Shaping a nanobody against a glycoside hydrolase Ig-like domain

The surface covered by this nanobody was an exposed strand, the loop that followed it, and a neighbouring patch of aromatic and charged side chains. It belonged to the N-terminal Ig-like domain of a family 13 glycoside hydrolase from Aerococcus christensenii. Every structure and outcome here came from computation, and none from experiment.

The target: MEITSVYHRPESEFAYLYDEKTMHIRLRTQKGDMRGARLHYGDISIFYLKGYEHCVPMQKILIDKYYDYFESKVKVSHHRIQYIFELEGQSGFKLLYGD

The starting nanobody: QVQLVESGGGLVQAGGSLRLSCAASGNISSLYIMGWYRQTPGSQRELVATITYEGGKYAGNTNYVDSVKGRFTISGDNAKNTVYLQMSSLKPEDTAVYYCNLWLLDSSGRPTVIYWGQGTQVTVSS

Predicted starting complex, target first:
Amino acid sequence: MEITSVYHRPESEFAYLYDEKTMHIRLRTQKGDMRGARLHYGDISIFYLKGYEHCVPMQKILIDKYYDYFESKVKVSHHRIQYIFELEGQSGFKLLYGD
Amino acid sequence: QVQLVESGGGLVQAGGSLRLSCAASGNISSLYIMGWYRQTPGSQRELVATITYEGGKYAGNTNYVDSVKGRFTISGDNAKNTVYLQMSSLKPEDTAVYYCNLWLLDSSGRPTVIYWGQGTQVTVSS
């Protein structure tokens, strides 16, 4: 698992409001490294009470020469969420990747 | 503006073959990625295959999702500015609307702007 190839950046093409209610959140990984990815997220205003209460799969939306790109489309109300990525390697090993 | 037009969809028996085409027109940069995606009703569009355009040609970097490896081949024709998806050994679960798209890359090589085609229906009967 090549962790130095994992990339995410808030307020960019990797995390943006698609419309008033939907945010697109993307993660780049080394091509072929991950069997899958999941997004854990929660409302920032109640985070101390509920934490990462939601968990959704991420879909592989693009493969280029070097990287795989994953995306989740999540419902939000002003993009006030806190999130972390769960990565599953080919062997089944899991890693949390934070902002 | 970039326009993408898919063609070649239709009805085919299981085990058969079909070739989809995606013709691109308009002002396109020298570095981009074209992809084929498919969608069934009630699901998100899923990636099928990608090909990189680099250095004035389709450079041979092709990628496939596992469910189509060995059965589908993506290729490009520089002269026609057209990308193809050759589908062989078709199965009923390959039935979907197939879309092509084009991803523009920024100066750091990150995908940013996406253009979509209108889609072409592929139906595989048992």
């Amino acid at each position: 698992m090549e962790i130095t190839s994992v990339y995410h950046r808030p307020e960019s093409e990797f995390a943006y409001l698609y419309d008033e209610k939907t945010m697109h959140i993307r993660l780049r990984t080394q091509k072929g490294d991950m069997r899958g990815a999941r997004l854990h997220y929660g409302d920032i205003s109640i985070f101390y009470l509920k934490g990462y209460e939601h968990c959704v799969p991420m879909q592989k939306i693009l493969i280029d020469k070097y990287y795989d790109y994953f995306e989740s489309k999540v419902k939000v109300s002003h993009h006030r969420i806190q999130y972390i990525f769960e990565l599953e390697g080919q062997s089944g090993f899991k890693l949390l990747y934070g902002d | 503006q970039v326009q993408l037009v898919e063609s070649g969809g239709g009805l085919v028996q299981a085990g058969g073959s079909l070739r989809l085409s995606c013709a691109a027109s308009g002002n396109i940069s020298s570095l981009y990625i074209m992809g084929w995606y498919r969608q069934t009703p009630g699901s998100q569009r899923e990636l099928v295959a990608t090909i990189t355009y680099e250095g004035g040609k389709y450079a041979g970097n092709t990628n496939y999702v596992d469910s189509v490896k060995g059965r589908f081949t993506i290729s490009g024709d520089n002269a026609k500015n057209t990308v193809y998806l050759q589908m062989s050994s078709l199965k009923p679960e390959d039935t979907a609307v197939y879309y092509c798209n084009l991803w523009l890359l920024d100066s750091s090589g990150r995908p940013t702007v996406i253009y979509w085609g209108q889609g072409t229906q592929v139906t595989v009967s048992s």

Numbering ran sequentially along each chain, with no antibody scheme. The nanobody's framework and CDR2 lay along target residues I61 to K65, while CDR3 reached across to the target's Y7, E13 and Y69. Each trial mutated the nanobody and was compared with the baseline, the best design up to that point.

We began with G109Y in CDR3, where the glycine only grazed the target's Y69. Owing to this mutation, the complex was predicted to strengthen. The tyrosine packed against target D64, Y66 and Y67, and its backbone hydrogen-bonded to R28 and Y69. Its neighbours adjusted too: S108 gained a backbone bond to target R28, R110 reached E13, and P111 traded L62 for F14. The ring probably filled empty surface and steadied the loop. This became the baseline.

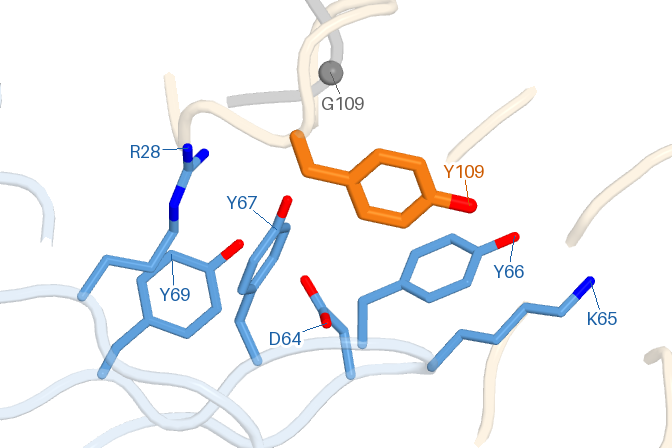
G109Y beside target R28, D64, Y66, Y67 and Y69, with the old residue gray, the new one orange and the target blue. Dashes in these pictures mark polar contacts in a single prediction; some don't hold up in repeat predictions, and the text doesn't count them.

The second trial, I33Y/Y109G, took that ring away and enlarged a CDR1 isoleucine that rested on target L62 and D64. The variant was one to drop, predicted to bind far worse. It found no reliable docking position. Losing the tyrosine's contacts probably hurt, but the two mutations could not be separated.

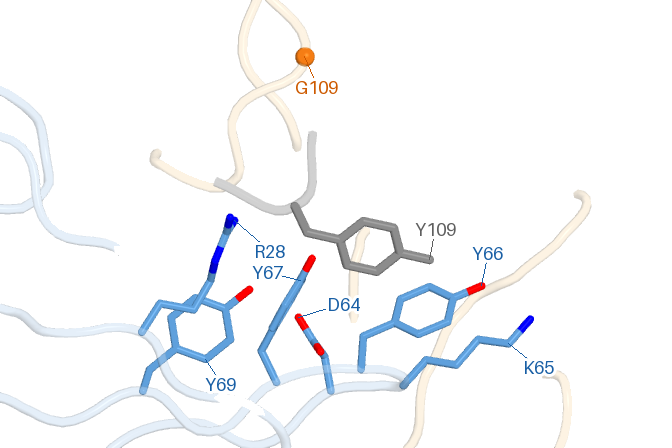
Y109G laid onto the baseline pose, near target R28, D64, Y66, Y67 and Y69.

Next came E54V/Y109G, which paired the same reversal with removal of a CDR2 salt bridge to target K65. With both in place, modelled binding was far weaker than for the baseline, and the placement became uncertain. Valine could not pair with a lysine's charge, so two footholds had presumably gone at once.

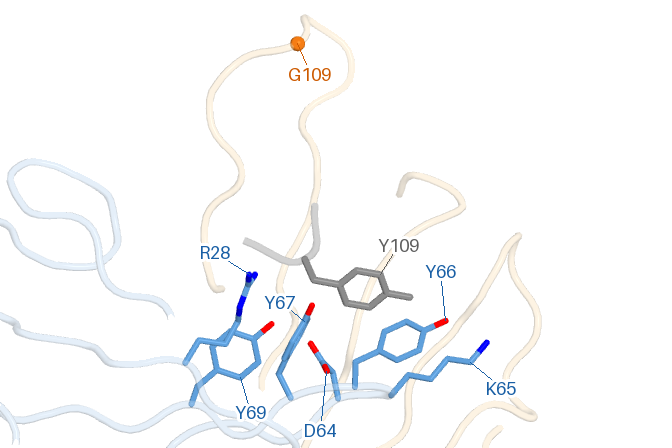
Y109G overlaid on the baseline pose, with target R28, D64 to Y67, and Y69.

The fourth trial was W103I, at a CDR3 tryptophan lying on target I61 and L62. Think of it as a large predicted downgrade to binding. No dependable pose emerged. Isoleucine was still hydrophobic, which suggested that this stretch of strand needed the breadth of the indole ring.

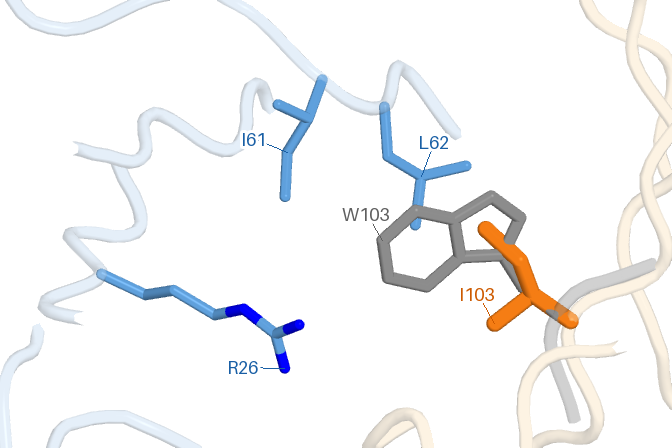
W103I laid onto the baseline pose, facing target R26, I61 and L62.

Then I33S put a small polar residue in place of the isoleucine on target L62 and D64. Its computed effect on binding was a probable impairment. Serine only brushed L62 and I63, and likely offered too little nonpolar surface to cover the leucine.

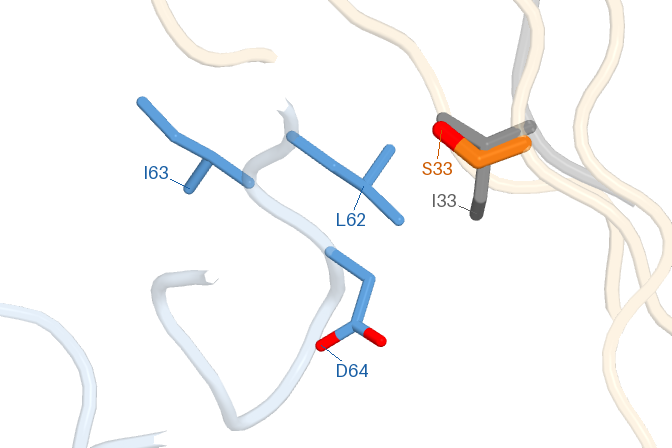
I33S beside target L62, I63 and D64.

The sixth trial was S108Q/T112K, both in CDR3. The serine bonded to target R28 through its backbone, and the threonine had no lasting contact in this baseline. Owing to the pair, the modelled complex grew stronger. Q108 kept the backbone bond, while K112 lay against target E13 and formed a salt bridge with it. That charge pairing was the plausible explanation, though neither mutation was tested alone. Both were carried forward.

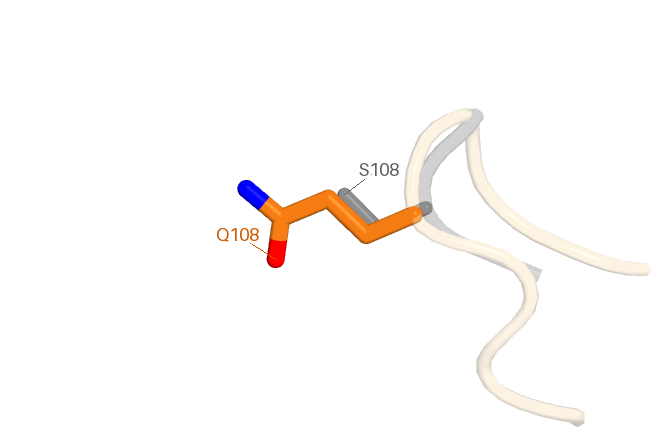
S108Q, with no target residue close enough to be drawn.

W103V/Y109G then shrank two aromatics: the tryptophan, now touching target R26 as well as I61 and L62, and the tyrosine on D64, Y66 and Y67. This variant was a discard, with much poorer predicted binding. The model could not place it with confidence, probably because so much packing surface had disappeared.

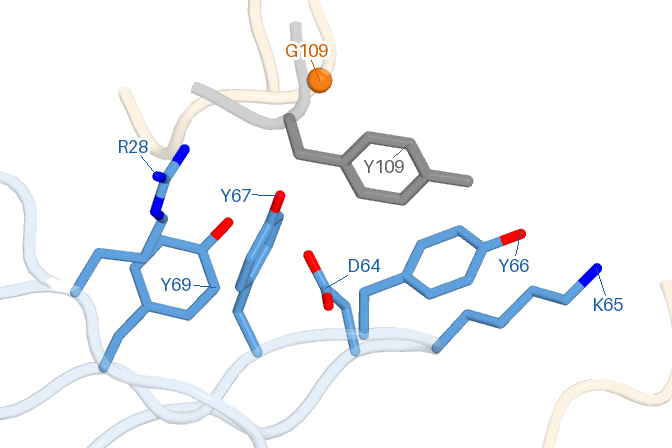
Y109G near target R28, D64, Y66, Y67 and Y69.

The eighth trial was T50I/R110N. T50 in CDR2 hydrogen-bonded to the backbone of target I63, while R110 packed on target Y7 and F14, close to the like charge of R9. With these mutations, binding was expected to fall far below the baseline's. No convincing pose remained. Isoleucine lacked the hydroxyl for that bond, and asparagine offered little to the aromatic rings, so either could have been responsible.

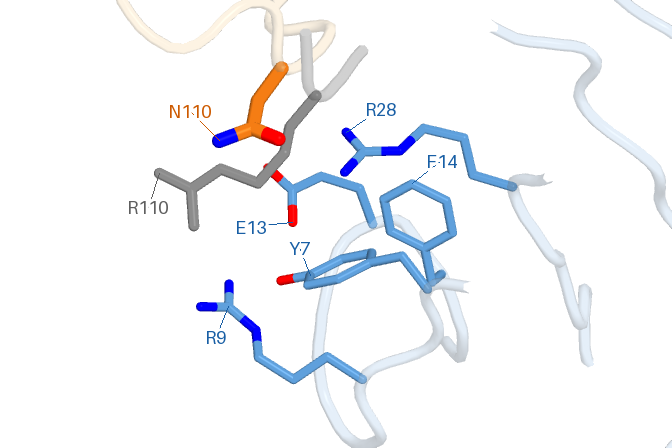
R110N laid onto the baseline pose, near target Y7, R9, E13, F14 and R28.

I33Y/W103Q changed two nanobody residues that shared the target's L62, one also touching D64 and the other R26 and I61. The pair amounted to a steep downgrade in predicted binding, with no settled docking position. Tyrosine may have crowded one side of the leucine while glutamine left the other poorly covered.

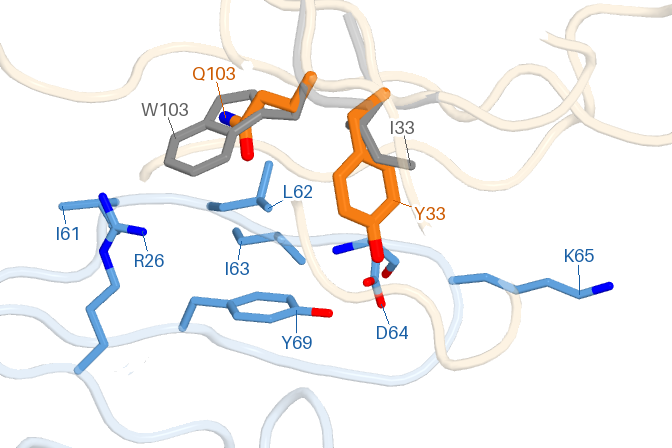
W103Q and I33Y laid onto the baseline pose, around target R26, I61 to K65, and Y69.

The tenth trial, I33Q/T52K, replaced the same isoleucine along with a CDR2 threonine that just skimmed target D64 and K65. The computed verdict was a probable severe impairment. The pose was too uncertain to read contacts from. A polar amide beside L62 and an added positive charge near K65 were both possible liabilities.

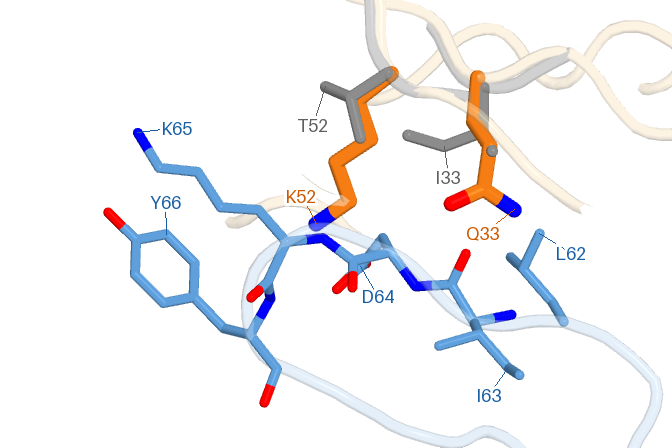
I33Q and T52K laid onto the baseline pose, along target L62 to Y66.

Y109E came next, swapping the ring on target D64, Y66 and Y67 for an acid. Owing to this mutation, the complex weakened in the prediction. The backbone bonds to R28 and Y69 survived, and the framework's L47 picked up target K60. But the glutamate packed only on Y67 and sat near the negative D64. Backbone bonds alone apparently did not account for the tyrosine's value.

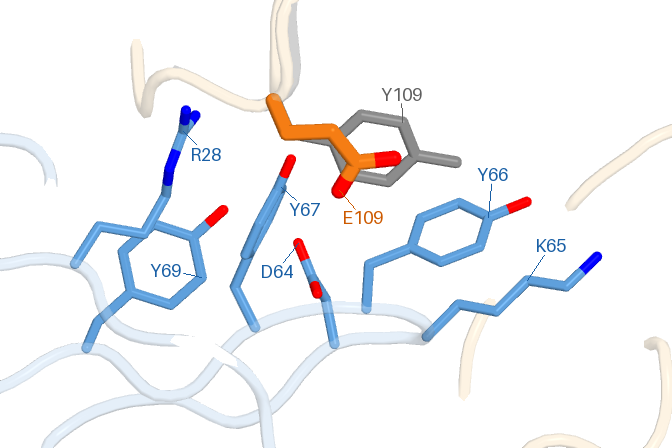
Y109E among target R28, D64, Y66, Y67 and Y69.

The twelfth trial, I33V/R110I, trimmed the isoleucine on target L62 and D64 and replaced the arginine that lay on Y7 and F14 near R9. This variant was a keeper, predicted to bind better. V33 preserved both contacts, and I110 packed on Y7, E13 and F14 with no charge to oppose R9. The nanobody's D106 also lost its unfavorable closeness to target E13. Relief of repulsion seemed a likely reason, although the valine's share was unknown. Both mutations entered the baseline.

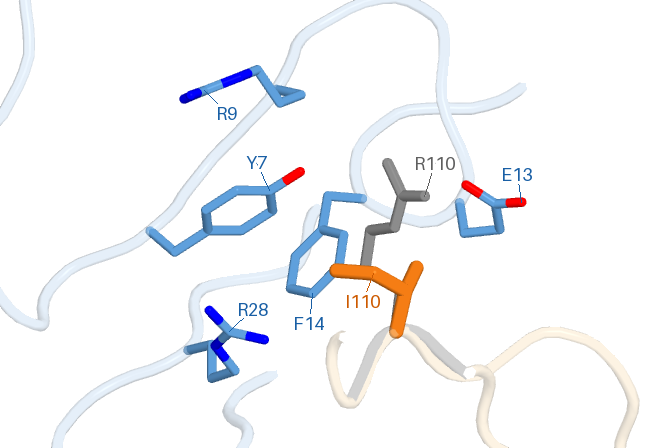
R110I beside target Y7, R9, E13, F14 and R28.

W103I/I110R then altered the tryptophan on target R26, I61 and L62 and the isoleucine on Y7, E13 and F14. With this pair in place, predicted binding was much weaker than for the baseline. I103 held only L62, the arginine again sat near R9, and the framework's Y37 stopped packing on target I61. The nanobody's T52 and N61 gained hydrogen bonds to target K65 and K31 respectively, but these apparently could not compensate.

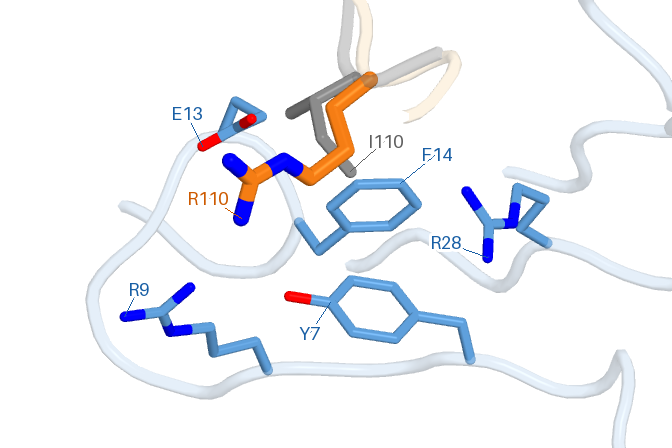
I110R near target Y7, R9, E13, F14 and R28.

The fourteenth trial, L105V, shortened a CDR3 leucine that leaned on target D64. Think of this as a downgrade in modelled binding. Valine made no persistent contact, even though the nanobody's P111 regained target L62. The leucine's extra reach was probably what mattered.

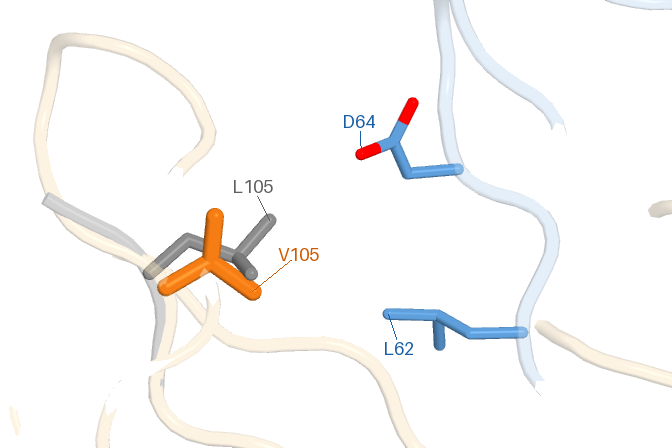
L105V beside target L62 and D64.

L105P/I110K changed that same leucine together with the isoleucine on target Y7, E13 and F14. For binding, the prediction was a probable heavy loss, and no trustworthy pose was found. Proline may have distorted CDR3, and lysine would have returned a positive charge to the neighbourhood of R9.

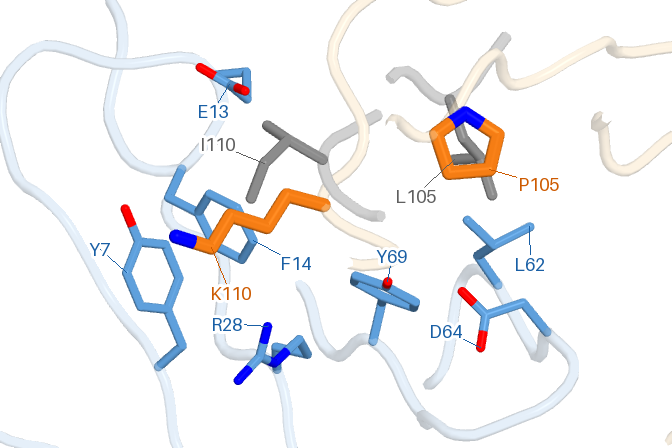
I110K and L105P, with target Y7, E13, F14, R28, L62, D64 and Y69.

The sixteenth trial, W103I/Y109G, removed the ring on target R26, I61 and L62 and the ring on D64, Y66 and Y67. Owing to these mutations, the computed complex weakened sharply and lacked a credible pose. The improvements elsewhere in the nanobody seemingly could not stand in for both aromatics.

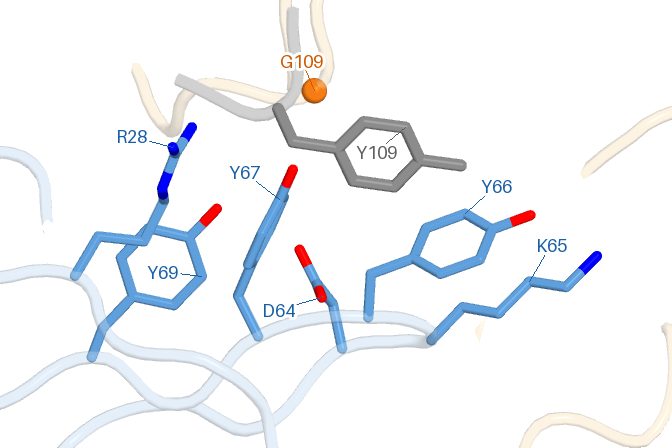
Y109G with target R28, D64, Y66, Y67 and Y69.

T52Y enlarged the threonine at the fringe of target D64 and K65. The variant was one to set aside, expected to bind worse. The tyrosine did pack on K65, but the framework's N61 lost its hydrogen bond to that residue's backbone. The new contact may have cost a more useful one.

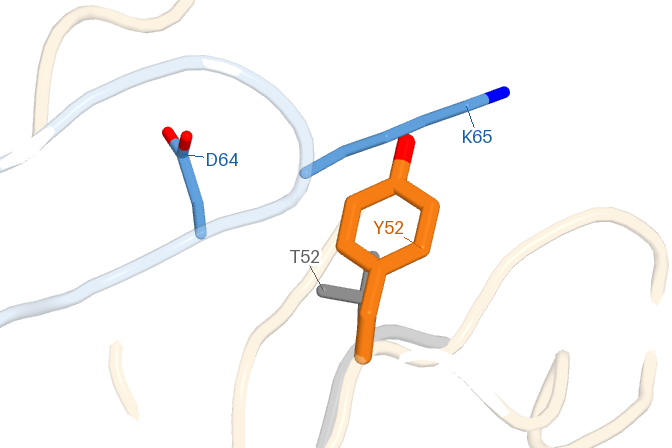
T52Y beside target D64 and K65.

The eighteenth trial tested W103I alone on the current baseline, where the tryptophan still spanned target R26, I61 and L62. With it in place, predicted binding was weaker than the baseline's. Isoleucine kept only L62, and both I110 and K112 lost their packing on target E13, suggesting that the tryptophan also helped position the loop. The drop was milder than with W103I/I110R, which implied that the arginine had added harm there.

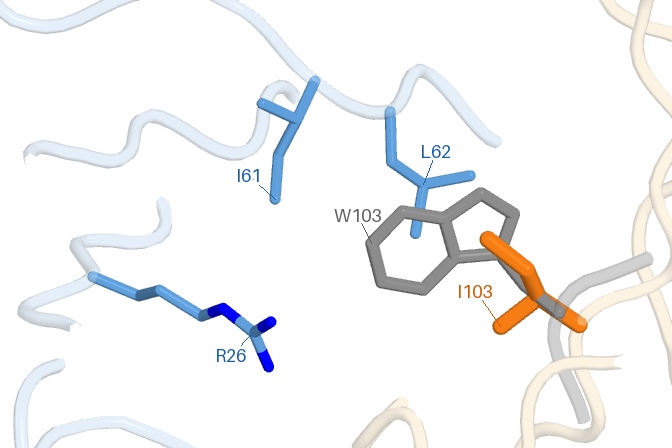
W103I facing target R26, I61 and L62.

The best design overall came from the twelfth trial and carried I33V/S108Q/G109Y/R110I/T112K. It had a confidently modelled interface and was predicted to bind far better than the start.

Its sequence: QVQLVESGGGLVQAGGSLRLSCAASGNISSLYVMGWYRQTPGSQRELVATITYEGGKYAGNTNYVDSVKGRFTISGDNAKNTVYLQMSSLKPEDTAVYYCNLWLLDSQYIPKVIYWGQGTQVTVSS

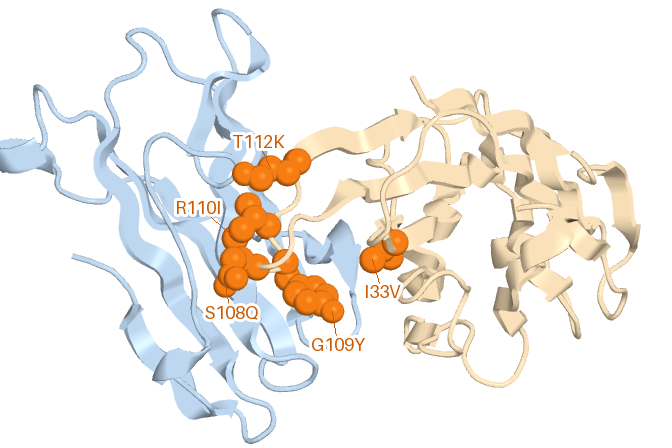
The final complex, target pale blue and nanobody pale orange, with side chains that differ from the start as orange spheres.

So what did this target want? The predictions favored broad nonpolar cover over its I61 and L62, supplied by the nanobody's W103 and a compact branched residue at 33. They favored tyrosine at 109 against target D64, Y66 and Y67, and leucine's reach at 105. With less certainty, since these arrived in pairs, they favored an uncharged hydrophobe at 110 on target Y7 and F14, and lysine at 112 opposite E13.

Around that core, the best model kept hydrogen bonds from the nanobody's Y37, T50 and N61 to the target backbone, and a salt bridge from its E54 to target K65. The predictions argued against shrinking either CDR3 aromatic, placing serine at 33, adding a bulky ring at 52, or bringing like charges near the target's R9 and D64.